Side-chain recognition between a nanobody and a PaaI family thioesterase

The target is a PaaI family thioesterase from Massilicoli timonensis.

Target sequence: MNTEQIMERINSSPYLKENHLQVEMMQEKEAIASIIIDDNILNPHGYAHGGAIYSVADLAAGAACCYGGRSVVTLNGSINYIKAGSGFKLLAHAEVISKGGHTAVIGVRITNEKEILIAQATFTMYFVDQDRYDVKR

Starting nanobody, numbered sequentially along the chain: QVQLVESGGGLVQAGGSLRLSCAASRSLSEFDDIGWYRQAPGKQRELVADISLDGKLLYADSVKGRFTIARDNAKNTAYLQMNSLKPEDTAVYYCNAERRGGPRKHLWGQGTQVTVSS

Computed backbone of the complex, before any changes:
């Protein structure tokens, strides 16, 4: 599968469709994901919910590892919320910090469409390739 | 109930100019930001220009130096002056008012078509 086909498969998943999440760009060591800030993801103060911000960060971190068709799951995510989630859309830019045979560490910055920094996160991703998914580890 | 109505769109040749207007039914000072977004066929809506309540300006890189946003509080109107238009500026342009926090954070106009021919 080429990159465009991989992105289309990811973007067709029910959770992403229901919450207006999508992968915008995927390259070997980076990815961009987005989420639309609509009424269904607002916290009580009228800003994007922290869970929604985490969701777009997690999506971007996973996408940064999926270049070339590899599969990943999230082992750990840590997020710092810096400013309230204002705006029309959030963008998560993920970069691979370190990649081993089984895991990768991903840095993610989340901004809105006005370039305001909303959050910053670090993720540890675990590769579950066809022959490498080993629940006995 | 606040409404935003855009006007000033149309067909223009490359290199030409248009001025878009966004008239609000109530005071624009009720909002933290007033801005213009655009959406071309098959693309996502993107920010073009924004002016905050305190006058801070933000422009997309693709329009810097060519477009100017302004507001006239006395007329409850925001403007987008578009100069040196290019075919890639072709899109539906939407006025947006944003109130940070609370219900109905975003108010959108219906949009106005801008078409730039070669």
């Amino acid at each position: 599968m080429n990159t465009e086909q991989i992105m289309e498969r990811i973007n067709s998943s029910p959770y992403l469709k229901e919450n207006h999440l999508q992968v915008e760009m995927m390259q070997e060591k980076e990815a961009i994901a987005s989420i639309i800030i609509d009424d269904n993801i607002l916290n009580p103060h009228g800003y994007a919910h922290g869970g929604a911000i985490y969701s777009v960060a997690d999506l971007a971190a996973g996408a940064a590892c999926c270049y070339g068709g590899r599969s990943v799951v999230t082992l750990n995510g840590s997020i710092n919320y810096i400013k309230a989630g204002s705006g029309f859309k959030l963008l998560a830019h993920a970069e691979v910090i370190s990649k081993g045979g089984h895991t990768a560490v991903i840095g993610v910055r989340i901004t809105n469409e006005k370039e305001i920094l909303i959050a910053q996160a670090t993720f540890t991703m675990y590769f579950v390739d066809q022959d490498r998914y080993d629940v006995k580890r | 109930q606040v409404q935003l109505v855009e006007s000033g769109g149309g067909l223009v040749q490359a290199g030409g100019s248009l001025r878009l207007s966004c008239a609000a039914s109530r005071s624009l000072s009720e909002f933290d930001d007033i801005g213009w977004y655009r959406q071309a066929p098959g693309k996502q809506r993107e920010l073009v220009a924004d002016i905050s309540l305190d006058g801070k300006l933000l422009y997309a890189d693709s329009v810097k130096g060519r477009f100017t946003i302004a507001r006239d509080n006395a007329k409850n109107t925001a403007y987008l002056q578009m100069n040196s238009l290019k075919p890639e500026d072709t899109a539906v342009y939407y006025c947006n008012a944003e109130r940070r926090g609370g219900p109905r954070k975003h108010l959108w106009g219906q949009g106005t078509q801008v078409t730039v021919s070669s």

Every structure and binding outcome described here is computed rather than measured.

The first mutant carries Lys105→Gln in the nanobody's CDR3 loop, where the lysine has no steady contact with the target. In simulations of the complex, the mutant is predicted to bind about as favorably as the starting design. Gln105 rests against target Gly46 and binder Arg100 against target Ser86, but these contacts apparently add little. The starting design remains the current lead.

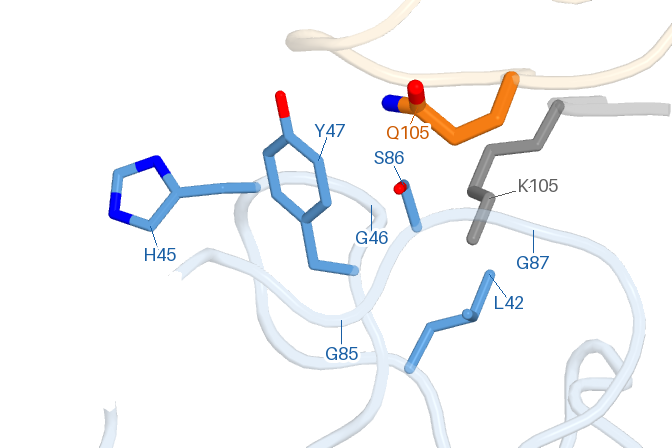
Lys105→Gln, with the old side chain in gray, the new one in orange, and target residues including Gly46 and Ser86 in blue. Throughout, dashed lines are the polar contacts of just the one model drawn; the text follows the consensus of the predictions, so the two can differ.

The next mutant is Asp33→Trp + Gly101→Arg + Gly102→Tyr + His106→Lys. Asp33, in CDR1, forms a salt bridge with target Lys114. In CDR3, the glycines graze the target's His45–Tyr47 loop, while His106 lies against target Gly87 and Phe88 and hydrogen-bonds to the Gly87 backbone. If these swaps are applied, binding is expected to fall sharply. No reliable pose emerges, so the lost salt bridge and crowding at the glycine sites are only possible causes.

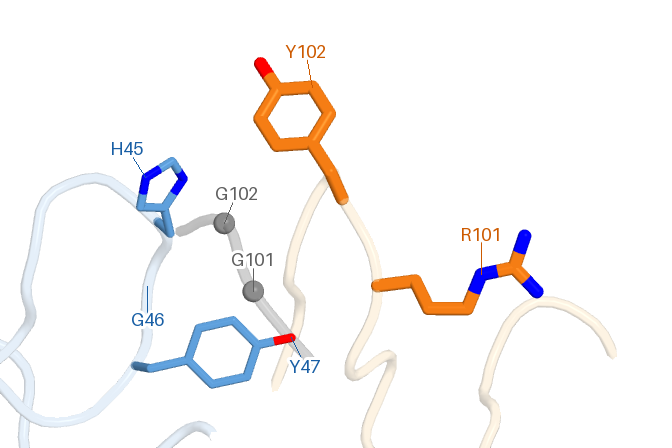
Gly101→Arg + Gly102→Tyr, laid onto the earlier pose beside target His45, Gly46 and Tyr47.

Asp33→Tyr + Asp50→Asn + Gly101→Arg + Gly102→Asn replaces the same glycines and two aspartates that pair with target Lys114, including Asp50 in CDR2. With these swaps, predicted binding weakens greatly. The complex cannot be modelled confidently. Removing two negative charges around the lysine is a plausible cause, though neither change is tested alone.

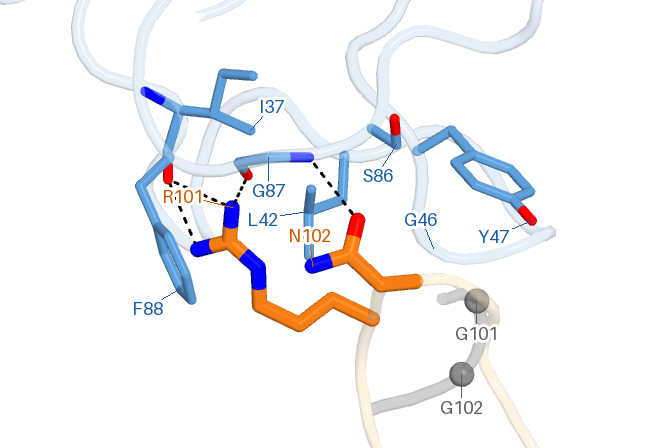
Gly101→Arg + Gly102→Asn near target Gly46, Tyr47 and Ser86.

Leu28→Ile + Ile34→Met + Leu58→Tyr + His106→Arg alters two CDR1 residues without steady target contacts, the CDR2 leucine resting on target Lys114, and the histidine on target Gly87 and Phe88. This mutant is predicted to bind less favorably than the current lead. Its placement is uncertain, although the larger side chains at 58 and 106 may fit poorly.

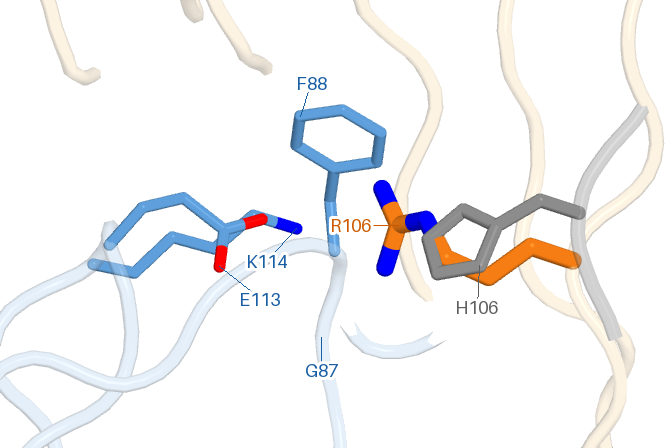
His106→Arg near target Gly87, Phe88, Glu113 and Lys114.

Leu58→Pro + Glu98→Arg + Arg100→Gly + Gly101→Arg changes that leucine again, along with three CDR3 residues. Glu98 pairs with target Lys114 and hydrogen-bonds to the target's Gly87 backbone. Arg100 brushes target Tyr47 and Ser86, and Gly101 only Tyr47. If these swaps are made, binding is predicted to drop steeply. There is no dependable pose to inspect, but a positive charge at 98 could repel the lysine, and proline could distort CDR2.

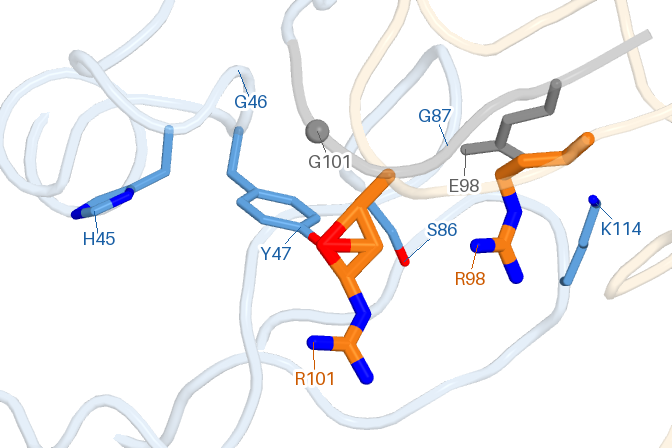
Glu98→Arg + Gly101→Arg near target Tyr47, Gly87 and Lys114.

Asp33→Arg + Asp50→Glu + Leu58→Thr + Glu98→Lys replaces four residues that all touch target Lys114. With this set, modelled binding weakens severely. Again no pose is trustworthy. Reversing two charges probably turns an acidic cradle for the lysine into a repulsive one, though the individual effects cannot be separated.

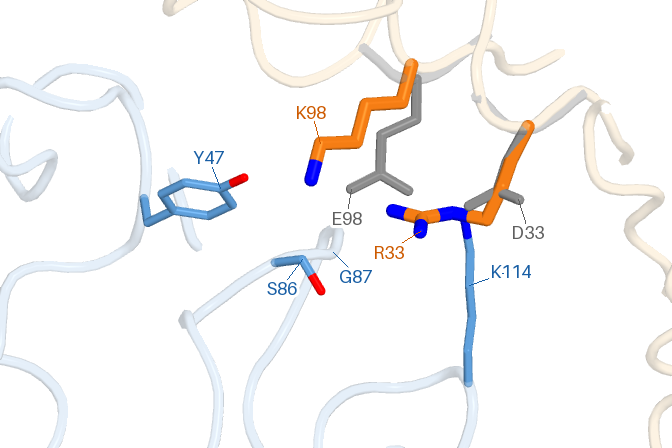
Glu98→Lys + Asp33→Arg, laid onto the earlier pose near target Ser86, Gly87 and Lys114.

Arg100→Tyr, still on the starting design, replaces the arginine that skims target Tyr47 and Ser86. In the modelled complex, the mutant is predicted to bind more favorably than the current lead. Tyr100 settles against target Ser86, although binder Glu98 loses its salt bridge and hydrogen bond. The stiffer aromatic side chain may help seat CDR3 well enough to offset that loss. This mutant becomes the current lead.

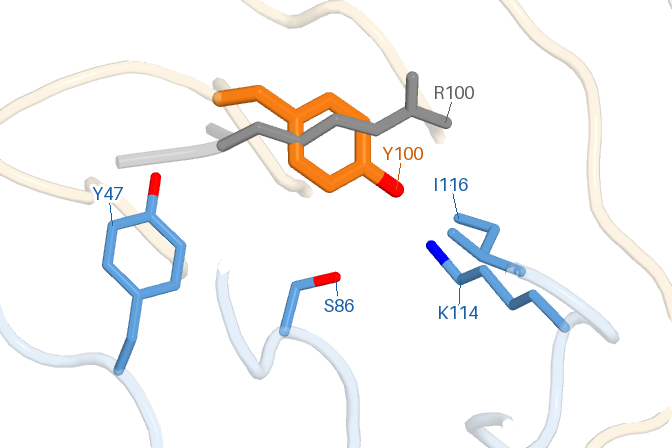
Arg100→Tyr near target Tyr47, Ser86 and Ile116, with the old binder laid onto the new pose.

Tyr100→Lys exchanges the ring on target Ser86 for a flexible, positive chain. If this swap is applied, binding is expected to go down. Lys100 finds no steady partner, and hydrogen bonds disappear between binder Gly101 and target Tyr47, and between binder Arg104 and target His45 and Gly46. Binder Glu98 regains its salt bridge and His106 its contacts with target Gly87, but the looser loop tip seems to matter more. Tyr100 stays.

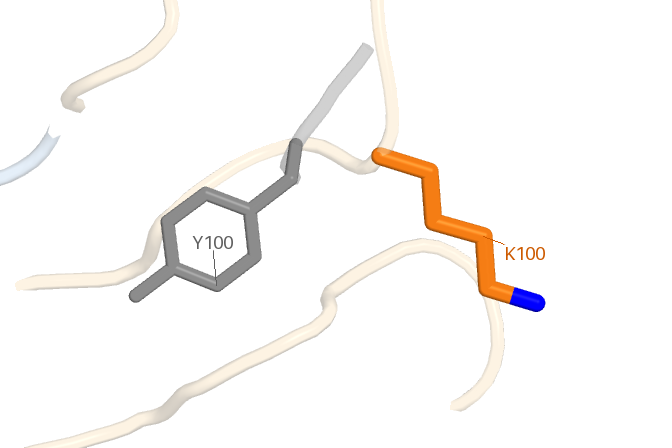
Tyr100→Lys, with the old binder laid onto the new pose and no target residue near enough to draw.

Arg104→Tyr changes a CDR3 residue that lies against target Gly46 and Tyr47 and hydrogen-bonds to the backbones of target His45, Gly46 and Gly87. With this swap, predicted binding improves. Tyr104 keeps all of these contacts except the Gly46 hydrogen bond and adds packing against target Ser86. Binder Glu98 also recovers its salt bridge, and His106 its hold on target Gly87. A flat ring probably suits this patch, where glycines leave the backbone accessible. The current lead now carries both tyrosines.

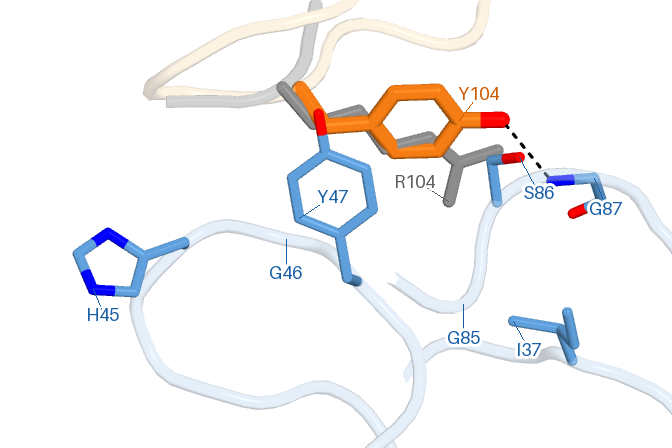
Arg104→Tyr among target His45, Gly46, Tyr47, Ser86 and Gly87.

Tyr104→Gly removes the side chain spanning those two target loops. In simulations, the mutant's computed binding is far less favorable than that of the current lead. Only the backbone hydrogen bond to target His45 survives at this position, suggesting that the ring supplies most of its value, though glycine may also loosen the loop. Tyr104 is kept.

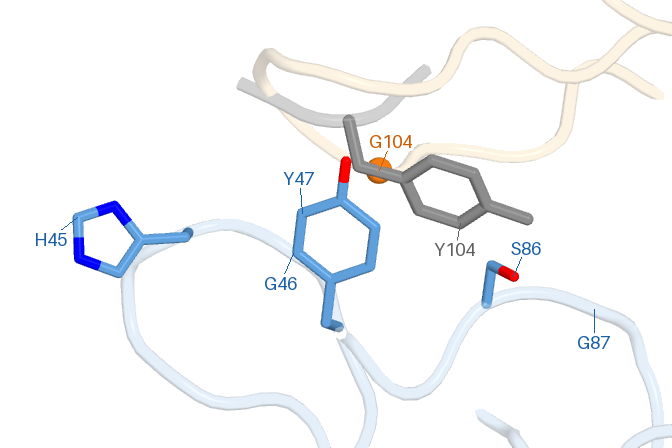
Tyr104→Gly beside target His45, Gly46, Tyr47 and Ser86.

Ile34→Met + Leu53→Asn + Tyr100→Arg + His106→Asn involves all three CDRs. Ile34 and Leu53 have no steady target contact, Tyr100 rests on target Ser86, and His106 meets target Gly87 and Phe88. If these swaps are applied, binding is predicted to go up. Arg100 now lies against target Ser86 and Ile116, despite the like charge of target Lys114 nearby. Asn106 keeps the Gly87 hydrogen bond without the packing, while Met34 and Asn53 make no steady contact. Binder Leu47 loses touch with target Lys114, and Tyr104 loses its backbone bond to target His45. These contacts do not clearly explain the gain, and no single swap can be credited. All four pass into the current lead.

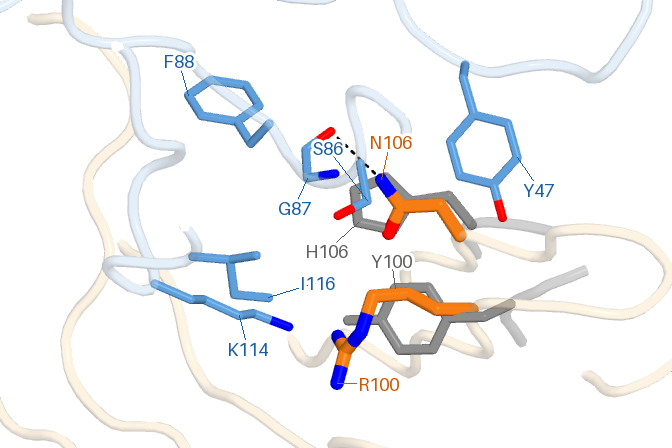
Tyr100→Arg + His106→Asn near target Ser86, Gly87, Phe88 and Ile116.

Tyr104→Arg restores the original residue in place of the ring touching target Gly46, Tyr47, Ser86 and Gly87. With this swap, computed binding weakens greatly. Arg104 only grazes target His45 and Gly46, binder Arg100 leaves target Ser86 and Ile116, and binder Glu98 sits near the like-charged target Glu113. The tyrosine, which is retained, appears to support its neighbors as well as making its own contacts.

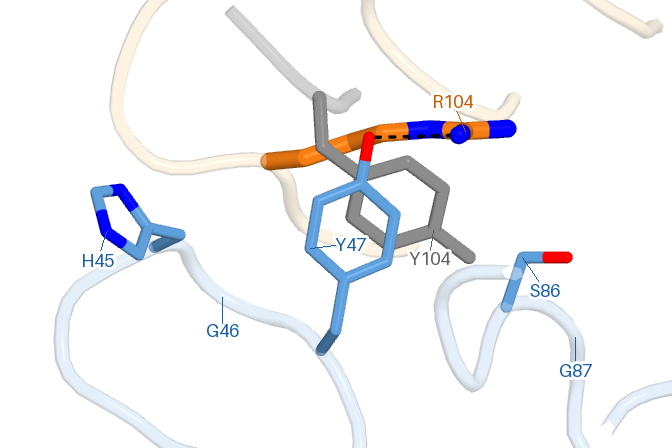
Tyr104→Arg beside target His45, Gly46, Tyr47 and Gly87.

Glu98→Asp shortens by one carbon the acid that reaches target Lys114 and the Gly87 backbone. This mutant is predicted to bind far less favorably than the current lead. Asp98 keeps the salt bridge but loses the hydrogen bond, which suggests that reach matters here as well as charge. Glu98 stays.

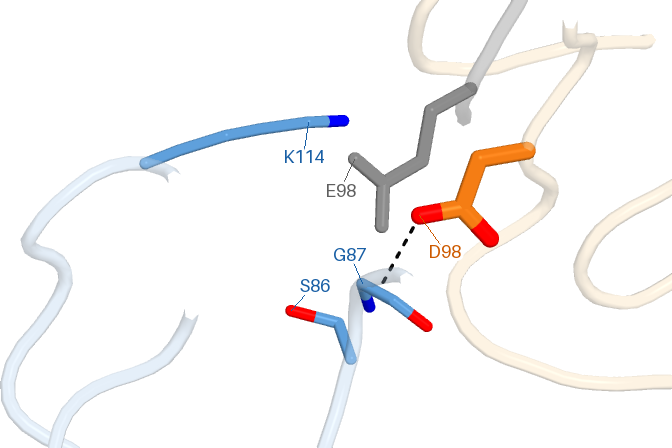
Glu98→Asp near target Ser86, Gly87 and Lys114.

Arg100→Glu reverses the charge of the residue lying on target Ser86 and Ile116, close to Lys114. If this swap is made, binding is expected to decline. Glu100 hydrogen-bonds to target Tyr47 and binder Tyr104 regains its bond to target His45, but the arginine's packing is gone, as is the bond from binder Glu98 to target Gly87. Fit seems to outweigh the relief of charge repulsion, and Arg100 is kept.

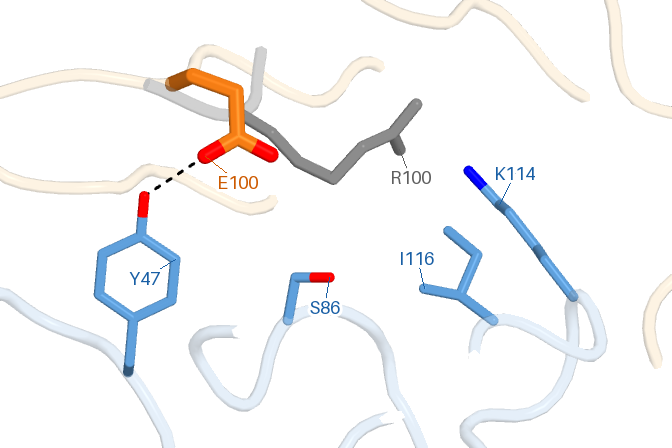
Arg100→Glu near target Tyr47, Ser86, Lys114 and Ile116.

Asp33→Gln puts a neutral amide in place of a salt-bridge partner of target Lys114. With this swap, predicted binding weakens. Gln33 merely brushes target Lys114 and Ile116. Among other shifts, binder Glu98 loses its bond to target Gly87, and Arg100 slips off target Ser86. The missing charge is the likely cause, and the swap is not adopted.

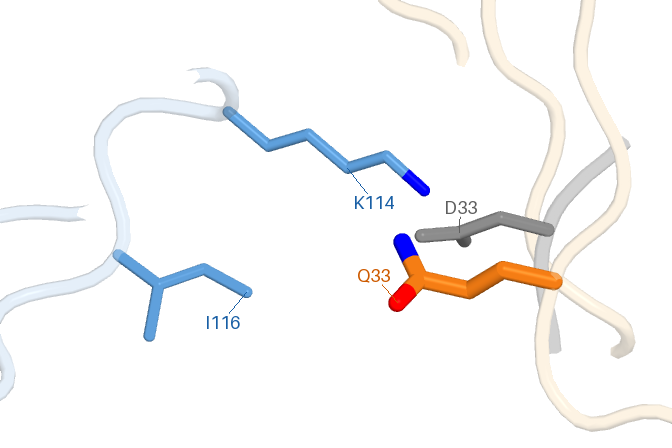
Asp33→Gln beside target Lys114 and Ile116.

The best design overall is Ile34→Met + Leu53→Asn + Arg104→Tyr + His106→Asn, with position 100 back at its original arginine. It is predicted to bind far better than the starting nanobody, through a confidently modelled interface.

Final sequence: QVQLVESGGGLVQAGGSLRLSCAASRSLSEFDDMGWYRQAPGKQRELVADISNDGKLLYADSVKGRFTIARDNAKNTAYLQMNSLKPEDTAVYYCNAERRGGPYKNLWGQGTQVTVSS

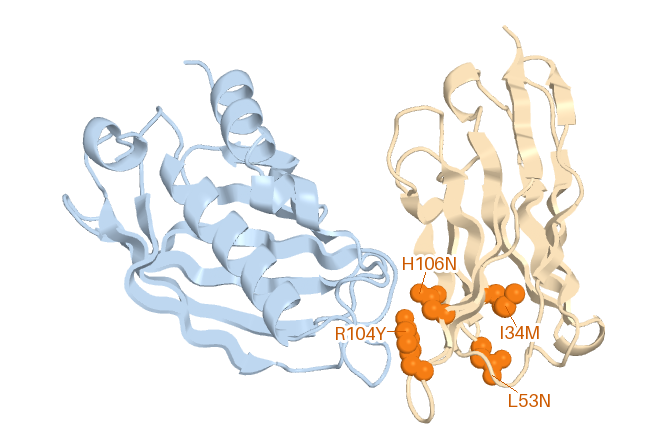
The whole final complex, with the target in pale blue, the binder in pale orange, and side chains that differ from the start as orange spheres.

The predictions favor a binder that surrounds target Lys114 with acids: Asp33, Asp50 and a glutamate at 98, long enough also to reach the target's Gly87 backbone. They favor tyrosine at binder position 104, lying across target Gly46, Tyr47 and Ser86. Position 100 does best with a side chain that packs against the target, either tyrosine or, in the final setting, arginine. At 106, histidine and asparagine both supply a hydrogen bond to target Gly87.

The binder's framework, never varied here, completes the modelled interface. Tyr37 and Leu47 meet target Glu113, Gln44 bonds to target Lys89, and Arg45 and Trp108 rest on target Phe88. The predictions argue against neutralizing or reversing the acids around target Lys114, shortening binder Glu98, placing lysine or glutamate at 100, and replacing Tyr104 with glycine or arginine.